Student: The target is TsaB from Acidobacteriaceae, the dimerization subunit of the tRNA threonylcarbamoyltransferase complex: MLLAIDTCGNTGTIALALREGESMMVIGTAELAGKTYSAMLVPRLRELFEAHHVDRQHIEAIVVVNGPGSFTGVRVGLSAVKGLAEVLATPIIAVSRLQVLAHKEQKRFAALDAGRGEFYFRDDNPGAPSEALLTLGELRDAAPAASELVVCEEKVAAAFPEACLVTAPTATDALAVALPRLRAGDFDDLASLDGNYLRRSDAELFARKPEAVAGKTQSA

The starting design is an 89-residue minibinder: MIFFRRLKFPETGADDAEGRFEFLSYYRPLYRRLKGSPDFEAFLREAKEFIAENLAKLSVDFSLEDLKFYFGDEEMARQFFELFKEARR

Predicted complex (target, then binder):
């Protein structure tokens, strides 16, 4: 049995799947309303396991989407998954939300709204995948063939009319991305695993406010 | 505090229960290591104090059944459930 958890977007999702040879079969899913992840994640997991008569001992790995996305959602999901993996004695595979998005259409580029006129961006180049926080102009330069850009937000699609607009990534989609690593036994180190934070904390950014410095009354 | 001095909650504002899973993940291995030792009662006393001092960040009620599921240990879950109830009072 495989368990997948994604709490990085506006709606959280959970998936349970059986691994069958080179493929898998999703047997159950659940959704979590935004802003309820910390309160509802465990009850929804318990309900899902009970509904499908799944014993925790049957879970062989956990796939977690570690961002980018909702800062609180990433942290809650990752902390909960680390705790579950310890109890289940299971390995973890963390996947990028951008990687999952690009994979939905097998396209080279993916972008998510990062707020403040910025975008989380992935170039899914097979030889050298990369992710960054970009301005709109930088995104246009980085993805010159917009038909190779996958997005899941209408606001972003409006800025890139040739982009492929799809539904938001789910935990089921994350399982598909993780499957080659599952087959290879290529797991993340639980102790060092952290969120995929492409934006530095607001505290770091606000420590260098140029306008606040220009507003000083010092006679310099 | 001796047993919980390493546990840090995030400084940036989040949902009022953000620290819940971080606390549970810290509590569980300590419980396992210290159960049956001379330090166990002191550990439980510090845990209660820590919960009481951080109640706003830990304030979402855990059902006993949710704790049993998450801990994978009925005795540990019952002990934690009682500590949380006592820390509220």
């Amino acid at each position: 049995m495989l368990l997948a958890i994604d709490t990085c977007g506006n709606t959280g999702t959970i998936a349970l799947a059986l691994r069958e040879g080179e493929s898998m079969m999703v047997i159950g899913t659940a959704e979590l309303a935004g802003k309820t992840y910390s309160a509802m994640l465990v009850p929804r997991l318990r309900e899902l396991f009970e509904a499908h008569h799944v014993d925790r001992q049957h879970i062989e790995a956990i796939v977690v989407v570690n961002g980018p996305g909702s800062f609180t959602g990433v942290r809650v999901g990752l902390s909960a998954v680390k705790g579950l993996a310890e109890v289940l004695a299971t390995p973890i595979i963390a996947v990028s939300r951008l990687q999952v998005l690009a994979h939905k259409e097998q396209k080279r580029f993916a972008a998510l709204d990062a707020g403040r006129g910025e975008f989380y961006f992935r170039d899914d180049n097979p030889g050298a995948p990369s992710e960054a926080l970009l301005t709109l102009g930088e995104l246009r330069d980085a993805a010159p063939a917009a038909s190779e850009l996958v997005v899941c937000e209408e606001k972003v699609a409006a800025a890139f009319p040739e982009a492929c607009l799809v539904t938001a990534p789910t935990a089921t989609d994350a399982l598909a991305v993780a499957l080659p690593r599952l087959r290879a036994g290529d797991f993340d180190d639980l102790a060092s695993l952290d969120g995929n934070y492409l934006r530095r904390s607001d505290a770091e950014l606000f420590a260098r406010k140029p306008e606040a410095v220009a507003g000083k009354t010092q006679s310099a | 505090m001796i047993f919980f001095r390493r546990l840090k909650f995030p400084e940036t504002g989040a949902d009022d229960a953000e620290g819940r899973f971080e606390f549970l993940s810290y509590y569980r291995p300590l419980y396992r290591r210290l159960k049956g030792s001379p330090d166990f009662e002191a550990f439980l006393r510090e845990a209660k104090e820590f919960i009481a001092e951080n109640l706003a960040k830990l304030s979402v009620d855990f059902s006993l059944e949710d704790l049993k599921f998450y801990f994978g240990d009925e005795e540990m879950a019952r002990q934690f459930f009682e500590l949380f109830k006592e820390a509220r009072r």

Where do they meet?

Tutor: On a helical face of the target, where Val42, Leu45, Phe49, Val76, Leu84 and Val87 offer hydrophobic surface, bordered by Ser38 and the charged Arg46, Arg56, Arg75 and Glu86. The binder mainly uses its first and third helices. All structures and binding effects here are computed, not measured. Each step is compared with the best design so far.

Student: The binder's Glu65 rests against target Arg46, and its Lys68 grazes target Arg56. Would ordering E65K/K68E give me a better binder?

Tutor: No, an equivalent one is predicted, so we keep the start. Lys65 and Glu68 make the same contacts despite their reversed charges, suggesting that charge matters little at these positions.

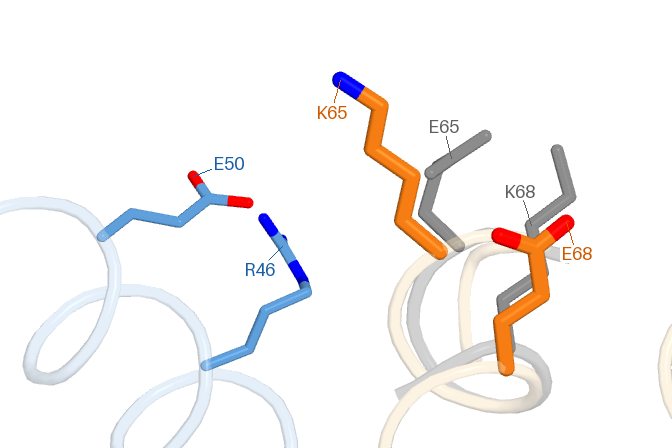
E65K/K68E near target Arg46 and Glu50, with old side chains gray, new ones orange and target residues blue. Here and below, any dashes link polar atoms that lie close in one sampled model; the discussion ignores those that don't recur across predictions.

Student: Pro29, in the binder's first helix, just brushes target Glu86. What is your verdict on P29A?

Tutor: Favourable; predicted binding goes up, making this the best design so far. Ala29 has no lasting contact, but the binder shifts: its Arg32 forms a salt bridge with target Glu86, and its Thr12 meets target Phe206, while its Asp15 leaves target Thr72. Proline disrupts helices, so alanine may let this one settle better.

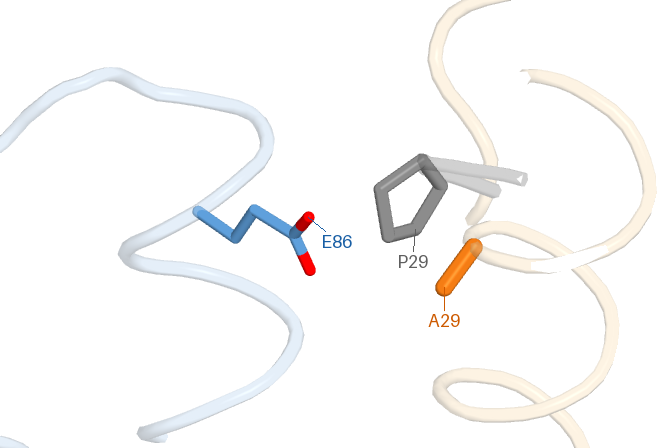
P29A beside target Glu86.

Student: Binder Asp66, in the third helix, lies against target Val42 and Pro43 and forms a salt bridge with Arg46. What consequence does D66M have?

Tutor: Predicted binding becomes much weaker, and the binder can no longer be placed reliably. Methionine cannot pair with arginine, so that short acidic side chain is probably an anchor.

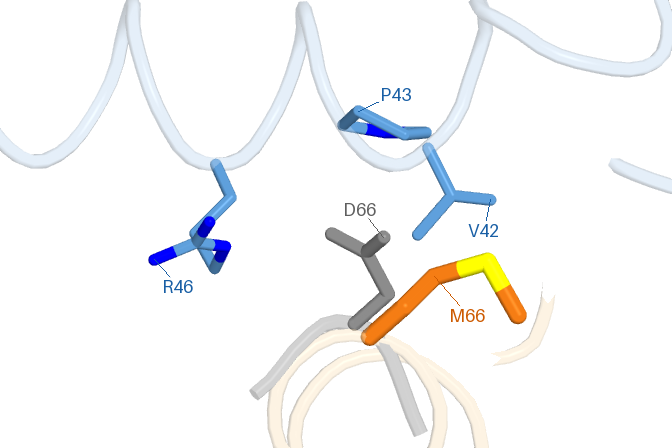
D66M with target Val42, Pro43 and Arg46.

Student: Pro10, in a binder loop, only skims target Arg75. True or false: P10L would boost affinity.

Tutor: False; predicted affinity goes down. Leu10 finds no partner, and the binder moves, gaining contacts through its Phe62 but loosening its Arg20 from target Ser38. Proline's rigidity may help shape this loop.

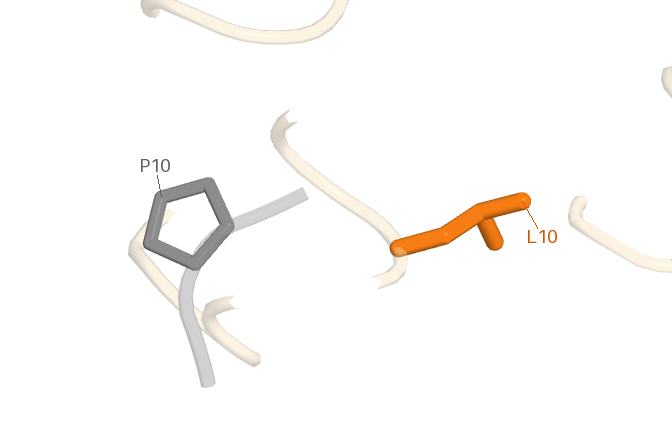
P10L with the old binder overlaid on the new pose, and no target residue near enough to draw.

Student: Binder Phe21 nestles among target Ser38, Val42, Val76, Ser79 and Ala80. Binder Asp16 and Phe71 graze target Thr72 and Val87 respectively, while Leu7 makes no steady contact. Would L7F/D16N/F21W/F71L be a better binder?

Tutor: No, a far worse one is predicted. Trp21 keeps only Val42, and the binder's links to target Ser38 and Arg75 through Arg20 and Glu22 break. Tryptophan may be too bulky for this hollow, though the other changes could share the blame.

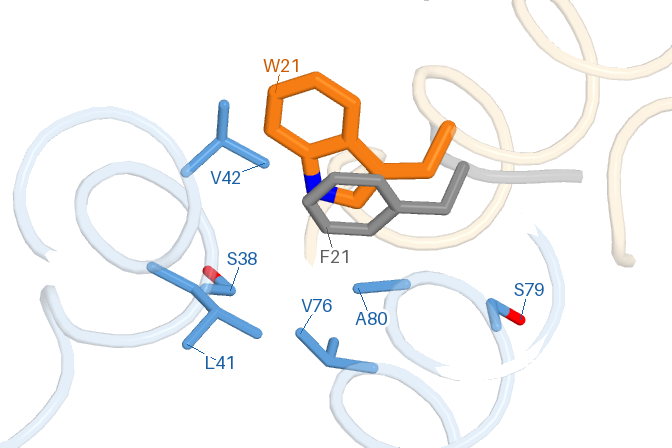
F21W among target Ser38, Val42, Val76, Ser79 and Ala80.

Student: Binder Arg28 hydrogen-bonds to the backbone of target Gly83, pairs with Glu86 and leans on Val87. How do you judge R28Y?

Tutor: Neutral; modelled binding is flat, so Arg28 stays. Tyr28 lies against Glu86 and Val87, and the shifted binder brings its Phe62 onto target Val42. The new packing may offset the lost polar bonds.

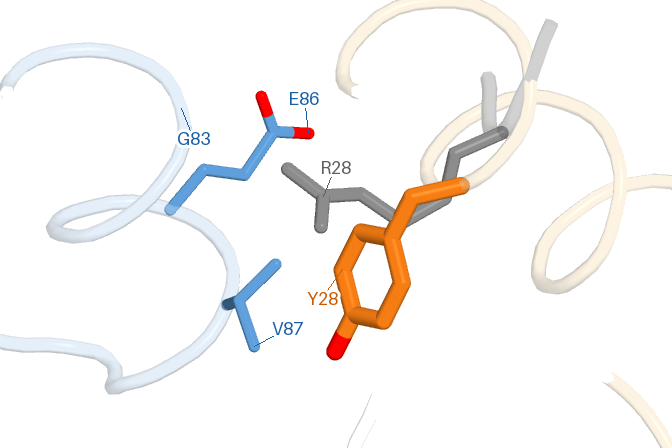
R28Y beside target Gly83, Glu86 and Val87.

Student: P10Q/E18F/F21L/R28K changes the binder's Pro10, Phe21 and Arg28 again, plus Glu18, which now lightly touches target Thr72, Arg75 and Val76. What happens to binding?

Tutor: It is predicted to become much weaker. Phe18 packs against those residues, but Leu21 retains only Ser38 and Val76, Lys28 lacks the Glu86 salt bridge, and Gln10 merely grazes Thr72. An underfilled hollow at position 21 is one plausible cause among several.

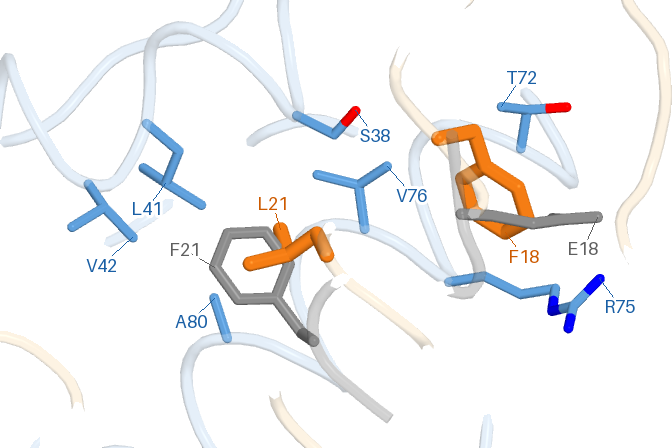
F21L and E18F near target Ser38, Val42, Thr72, Arg75 and Val76.

Student: Binder Arg6 touches target Ala212, and binder Glu22 forms a salt bridge with target Arg75. True or false: R6Q/E22R raises affinity.

Tutor: False; computed affinity falls. Neither new residue holds a contact, and binder Arg32 loses target Glu86. Arg22 may be repelled by Arg75, but its effect cannot be separated from Gln6's.

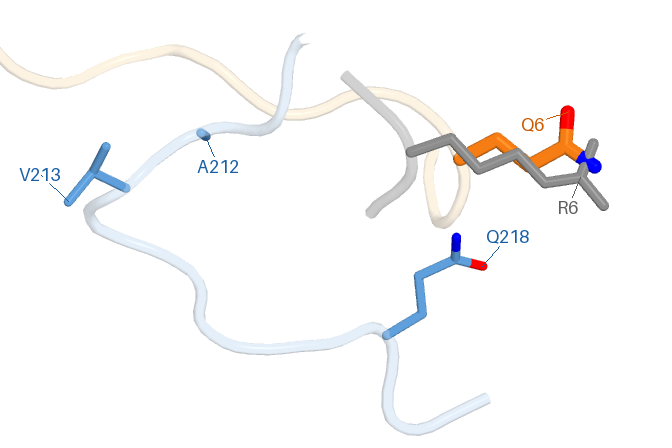
R6Q near target Ala212, Val213 and Gln218.

Student: Would E22M alone, replacing that same partner of target Arg75, give me a better binder?

Tutor: No, a worse one is expected. Met22 only brushes target Ser79, and the binder shifts, weakening its hold on target Ser38. A hydrophobic side chain probably suits this polar spot poorly.

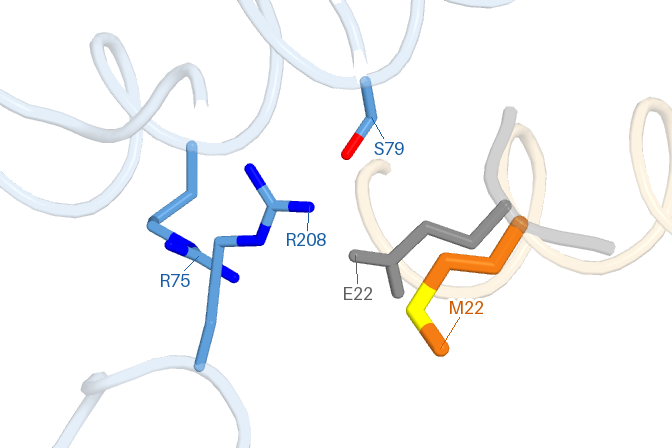
E22M near target Arg75, Ser79 and Arg208.

Student: Binder Arg20 hydrogen-bonds to both the backbone and side chain of target Ser38, while Arg28 holds target Gly83, Glu86 and Val87. Your verdict on R20V/R28K?

Tutor: Unfavourable; predicted binding drops sharply. Lys28 preserves the arginine's contacts, whereas Val20 loses Ser38, and binder Glu22 leaves target Arg75. That casts suspicion on valine, which is short and has no side-chain hydrogen-bond donor.

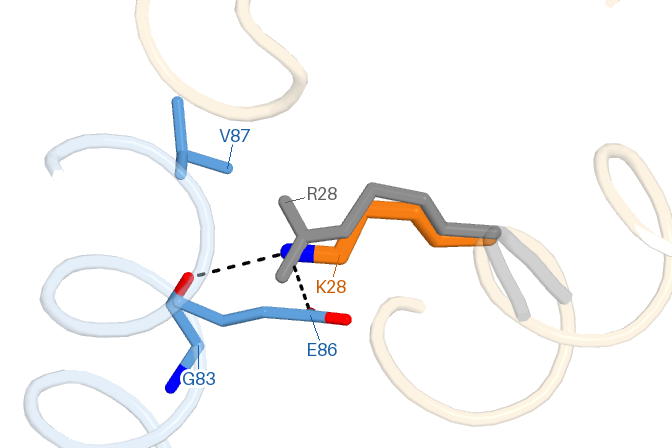
R28K beside target Gly83, Glu86 and Val87.

Student: Binder Glu22 and Asp66 pair with target Arg75 and Arg46 respectively. What follows from E22L/D66A?

Tutor: Predicted binding becomes far weaker, with no trustworthy placement of the binder. Neither replacement can form a salt bridge, and both positions have already suffered from single hydrophobic changes, so both may contribute.

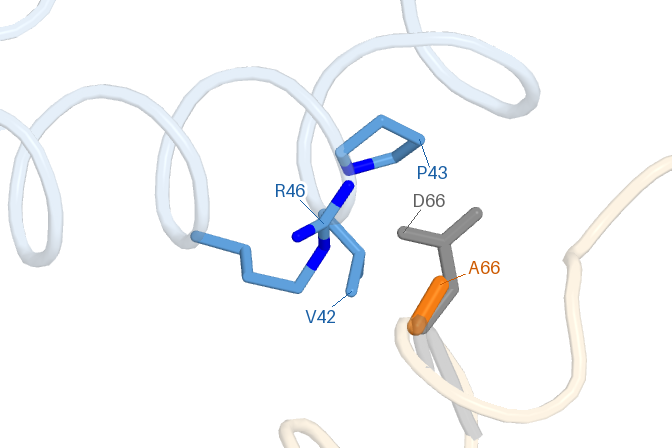
D66A with target Val42, Pro43 and Arg46.

Student: R20L/D66R replaces the binder's partners for target Ser38 and Arg46. True or false: affinity improves.

Tutor: False; predicted affinity falls steeply, and again the binding position is uncertain. Leucine cannot reproduce Arg20's hydrogen bonds, and Arg66 would presumably put a positive charge beside Arg46.

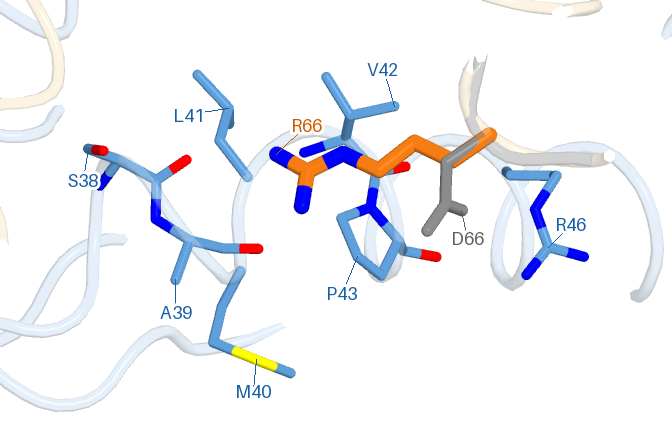
D66R overlaid on the earlier design's pose, near target Val42, Pro43 and Arg46.

Student: Would R20E, changing only the binder's partner for target Ser38, be an improvement?

Tutor: No, it is predicted to bind worse. Glu20 makes no lasting contact, binder Phe21 slips off Ser38, and binder Glu22 loses target Arg75. Polarity alone seems insufficient; arginine's reach and hydrogen-bond donors may be what count.

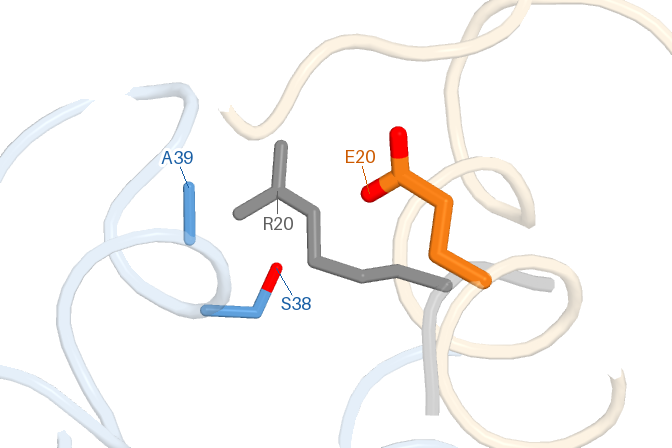
R20E near target Ser38 and Ala39.

Student: Binder Glu22 and Arg28 make salt bridges to target Arg75 and Glu86. What verdict does E22Q/R28H get?

Tutor: Neutral; predicted binding is level, and we keep neither change. Both bridges vanish, though His28 still touches target Val87. The binder resettles, with its Ala17, Glu18 and Tyr70 meeting target Val76, Ser79 and the Arg56 backbone, respectively. These contacts may compensate, so neither bridge looks indispensable.

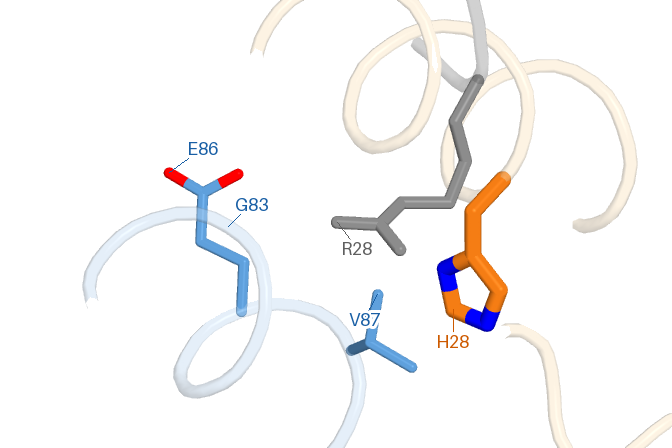
R28H beside target Gly83, Glu86 and Val87.

Student: Binder Ala17 makes a backbone hydrogen bond to target Ser38, Asp16 and Glu18 lightly touch the region around target Thr72, and Phe9 has no steady partner. What does F9Y/D16Y/A17S/E18D do?

Tutor: Predicted binding is essentially unchanged, so these are not carried forward. Asp18 now hydrogen-bonds to Ser38, Tyr16 meets the target's Phe71, Ser17 grazes target Arg75, and Tyr9 stays free. The binder seems to trade comparable contacts here.

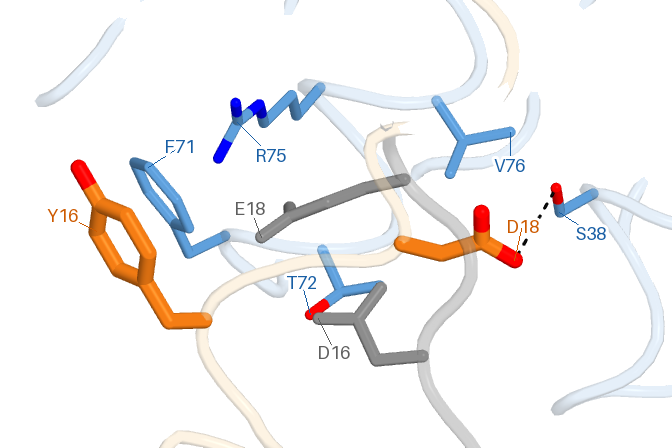
E18D and D16Y near target Ser38, Phe71, Thr72 and Arg75.

Student: Binder Glu18 skims target Arg75, and Glu22 pairs with it. True or false: E18D/E22G boosts affinity.

Tutor: False; modelled affinity goes down. The binder shifts, and neither new residue keeps a contact. Glycine removes the polar side chain and may also loosen the helix, although Asp18 could contribute.

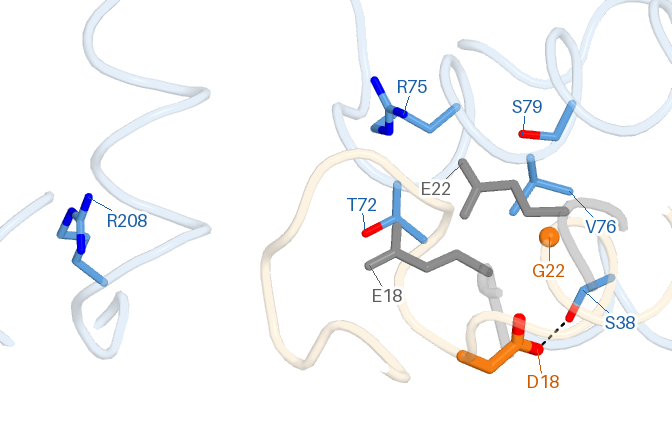
E18D/E22G near target Ser38, Thr72, Arg75 and Ser79.

Student: Binder Arg28 still holds target Gly83, Glu86 and Val87, while Phe62, in a loop, has no steady contact. Would ordering R28Y/F62W give me a better binder?

Tutor: Yes, a better one is predicted, and it becomes the best design so far. Tyr28 lies on Glu86 and Val87. Trp62 covers target Val42 and Pro43 and hydrogen-bonds to the backbone of Ala39. Since R28Y alone is neutral, the gain probably comes from tryptophan, at least alongside Tyr28: its larger ring carries an NH that phenylalanine lacks.

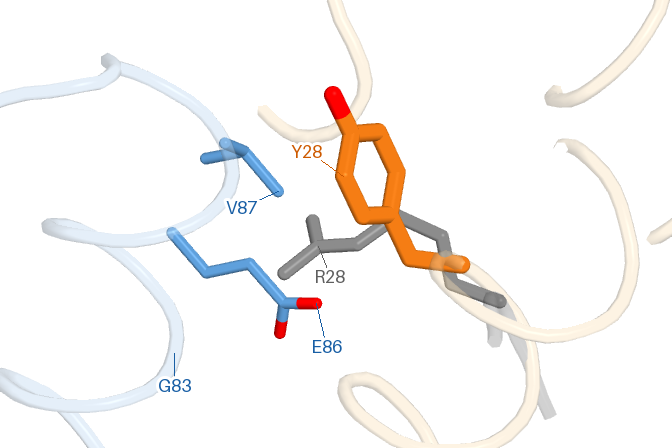
R28Y, made together with F62W, beside target Gly83, Glu86 and Val87.

Student: Binder Phe69 sits against target Leu45, Arg46 and Phe49, with a backbone hydrogen bond to Arg56. Binder Ala17 touches target Ser38 and Val76, Ala29 grazes target Glu86, and Gly13 is free. Your verdict on G13R/A17G/A29R/F69W?

Tutor: Favourable; predicted binding rises, and we keep all four. Trp69 retains the old contacts and also packs against target Arg56 and Leu84, while Arg29 forms a salt bridge with Glu86. Gly17 has less contact than alanine, and Arg13 has no steady partner. Fuller packing and the new charge pair are plausible reasons, but neither is isolated.

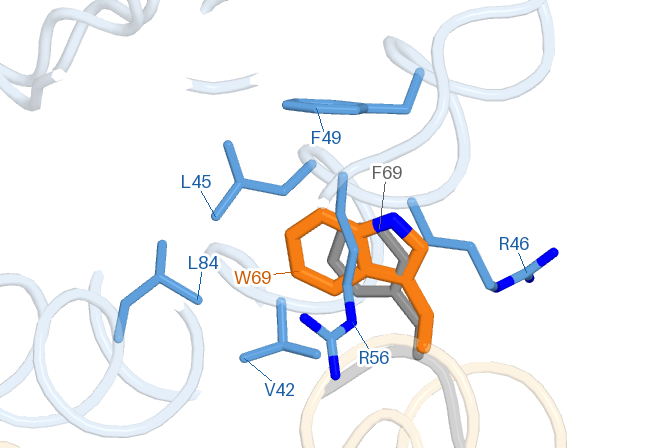
F69W among target Leu45, Arg46, Phe49, Arg56 and Leu84.

Student: Which design is best overall?

Tutor: That one, carrying G13R/A17G/R28Y/P29R/F62W/F69W relative to the start. It is predicted to bind far better, with a confidently modelled interface: MIFFRRLKFPETRADDGEGRFEFLSYYYRLYRRLKGSPDFEAFLREAKEFIAENLAKLSVDWSLEDLKWYFGDEEMARQFFELFKEARR

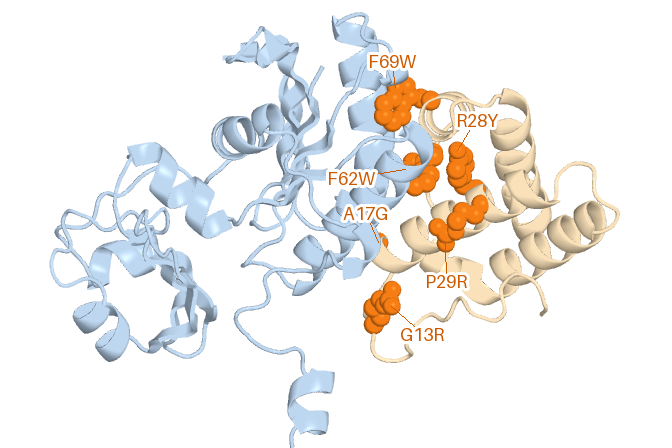
The final complex, with the target pale blue, the binder pale orange and changed side chains as orange spheres.

Student: What does this target want from a binder?

Tutor: The predictions favour aromatic side chains fitted to its hydrophobic surface. Binder Phe21 fills the hollow by target Val42, Ser79 and Ala80, and binder Trp62 covers target Val42 and Pro43. Binder Trp69 and Tyr70 cover the patch around target Leu45, Phe49 and Leu84, with Tyr28 on target Val87.

Around that core, they favour binder Asp66 facing target Arg46 and binder Arg20 reaching target Ser38. In the best design, binder Arg29 also pairs with target Glu86, and binder Glu18 with target Arg75. Binder positions 28, 65 and 68 appear more tolerant.

They disfavour replacing the binder's Asp66 or Arg20, leucine in place of Pro10, and proline at helical position 29. Position 22 seems best left as glutamate, or possibly glutamine, rather than made hydrophobic, positive or glycine. Resizing Phe21 also looks risky, though that evidence comes only from combined changes.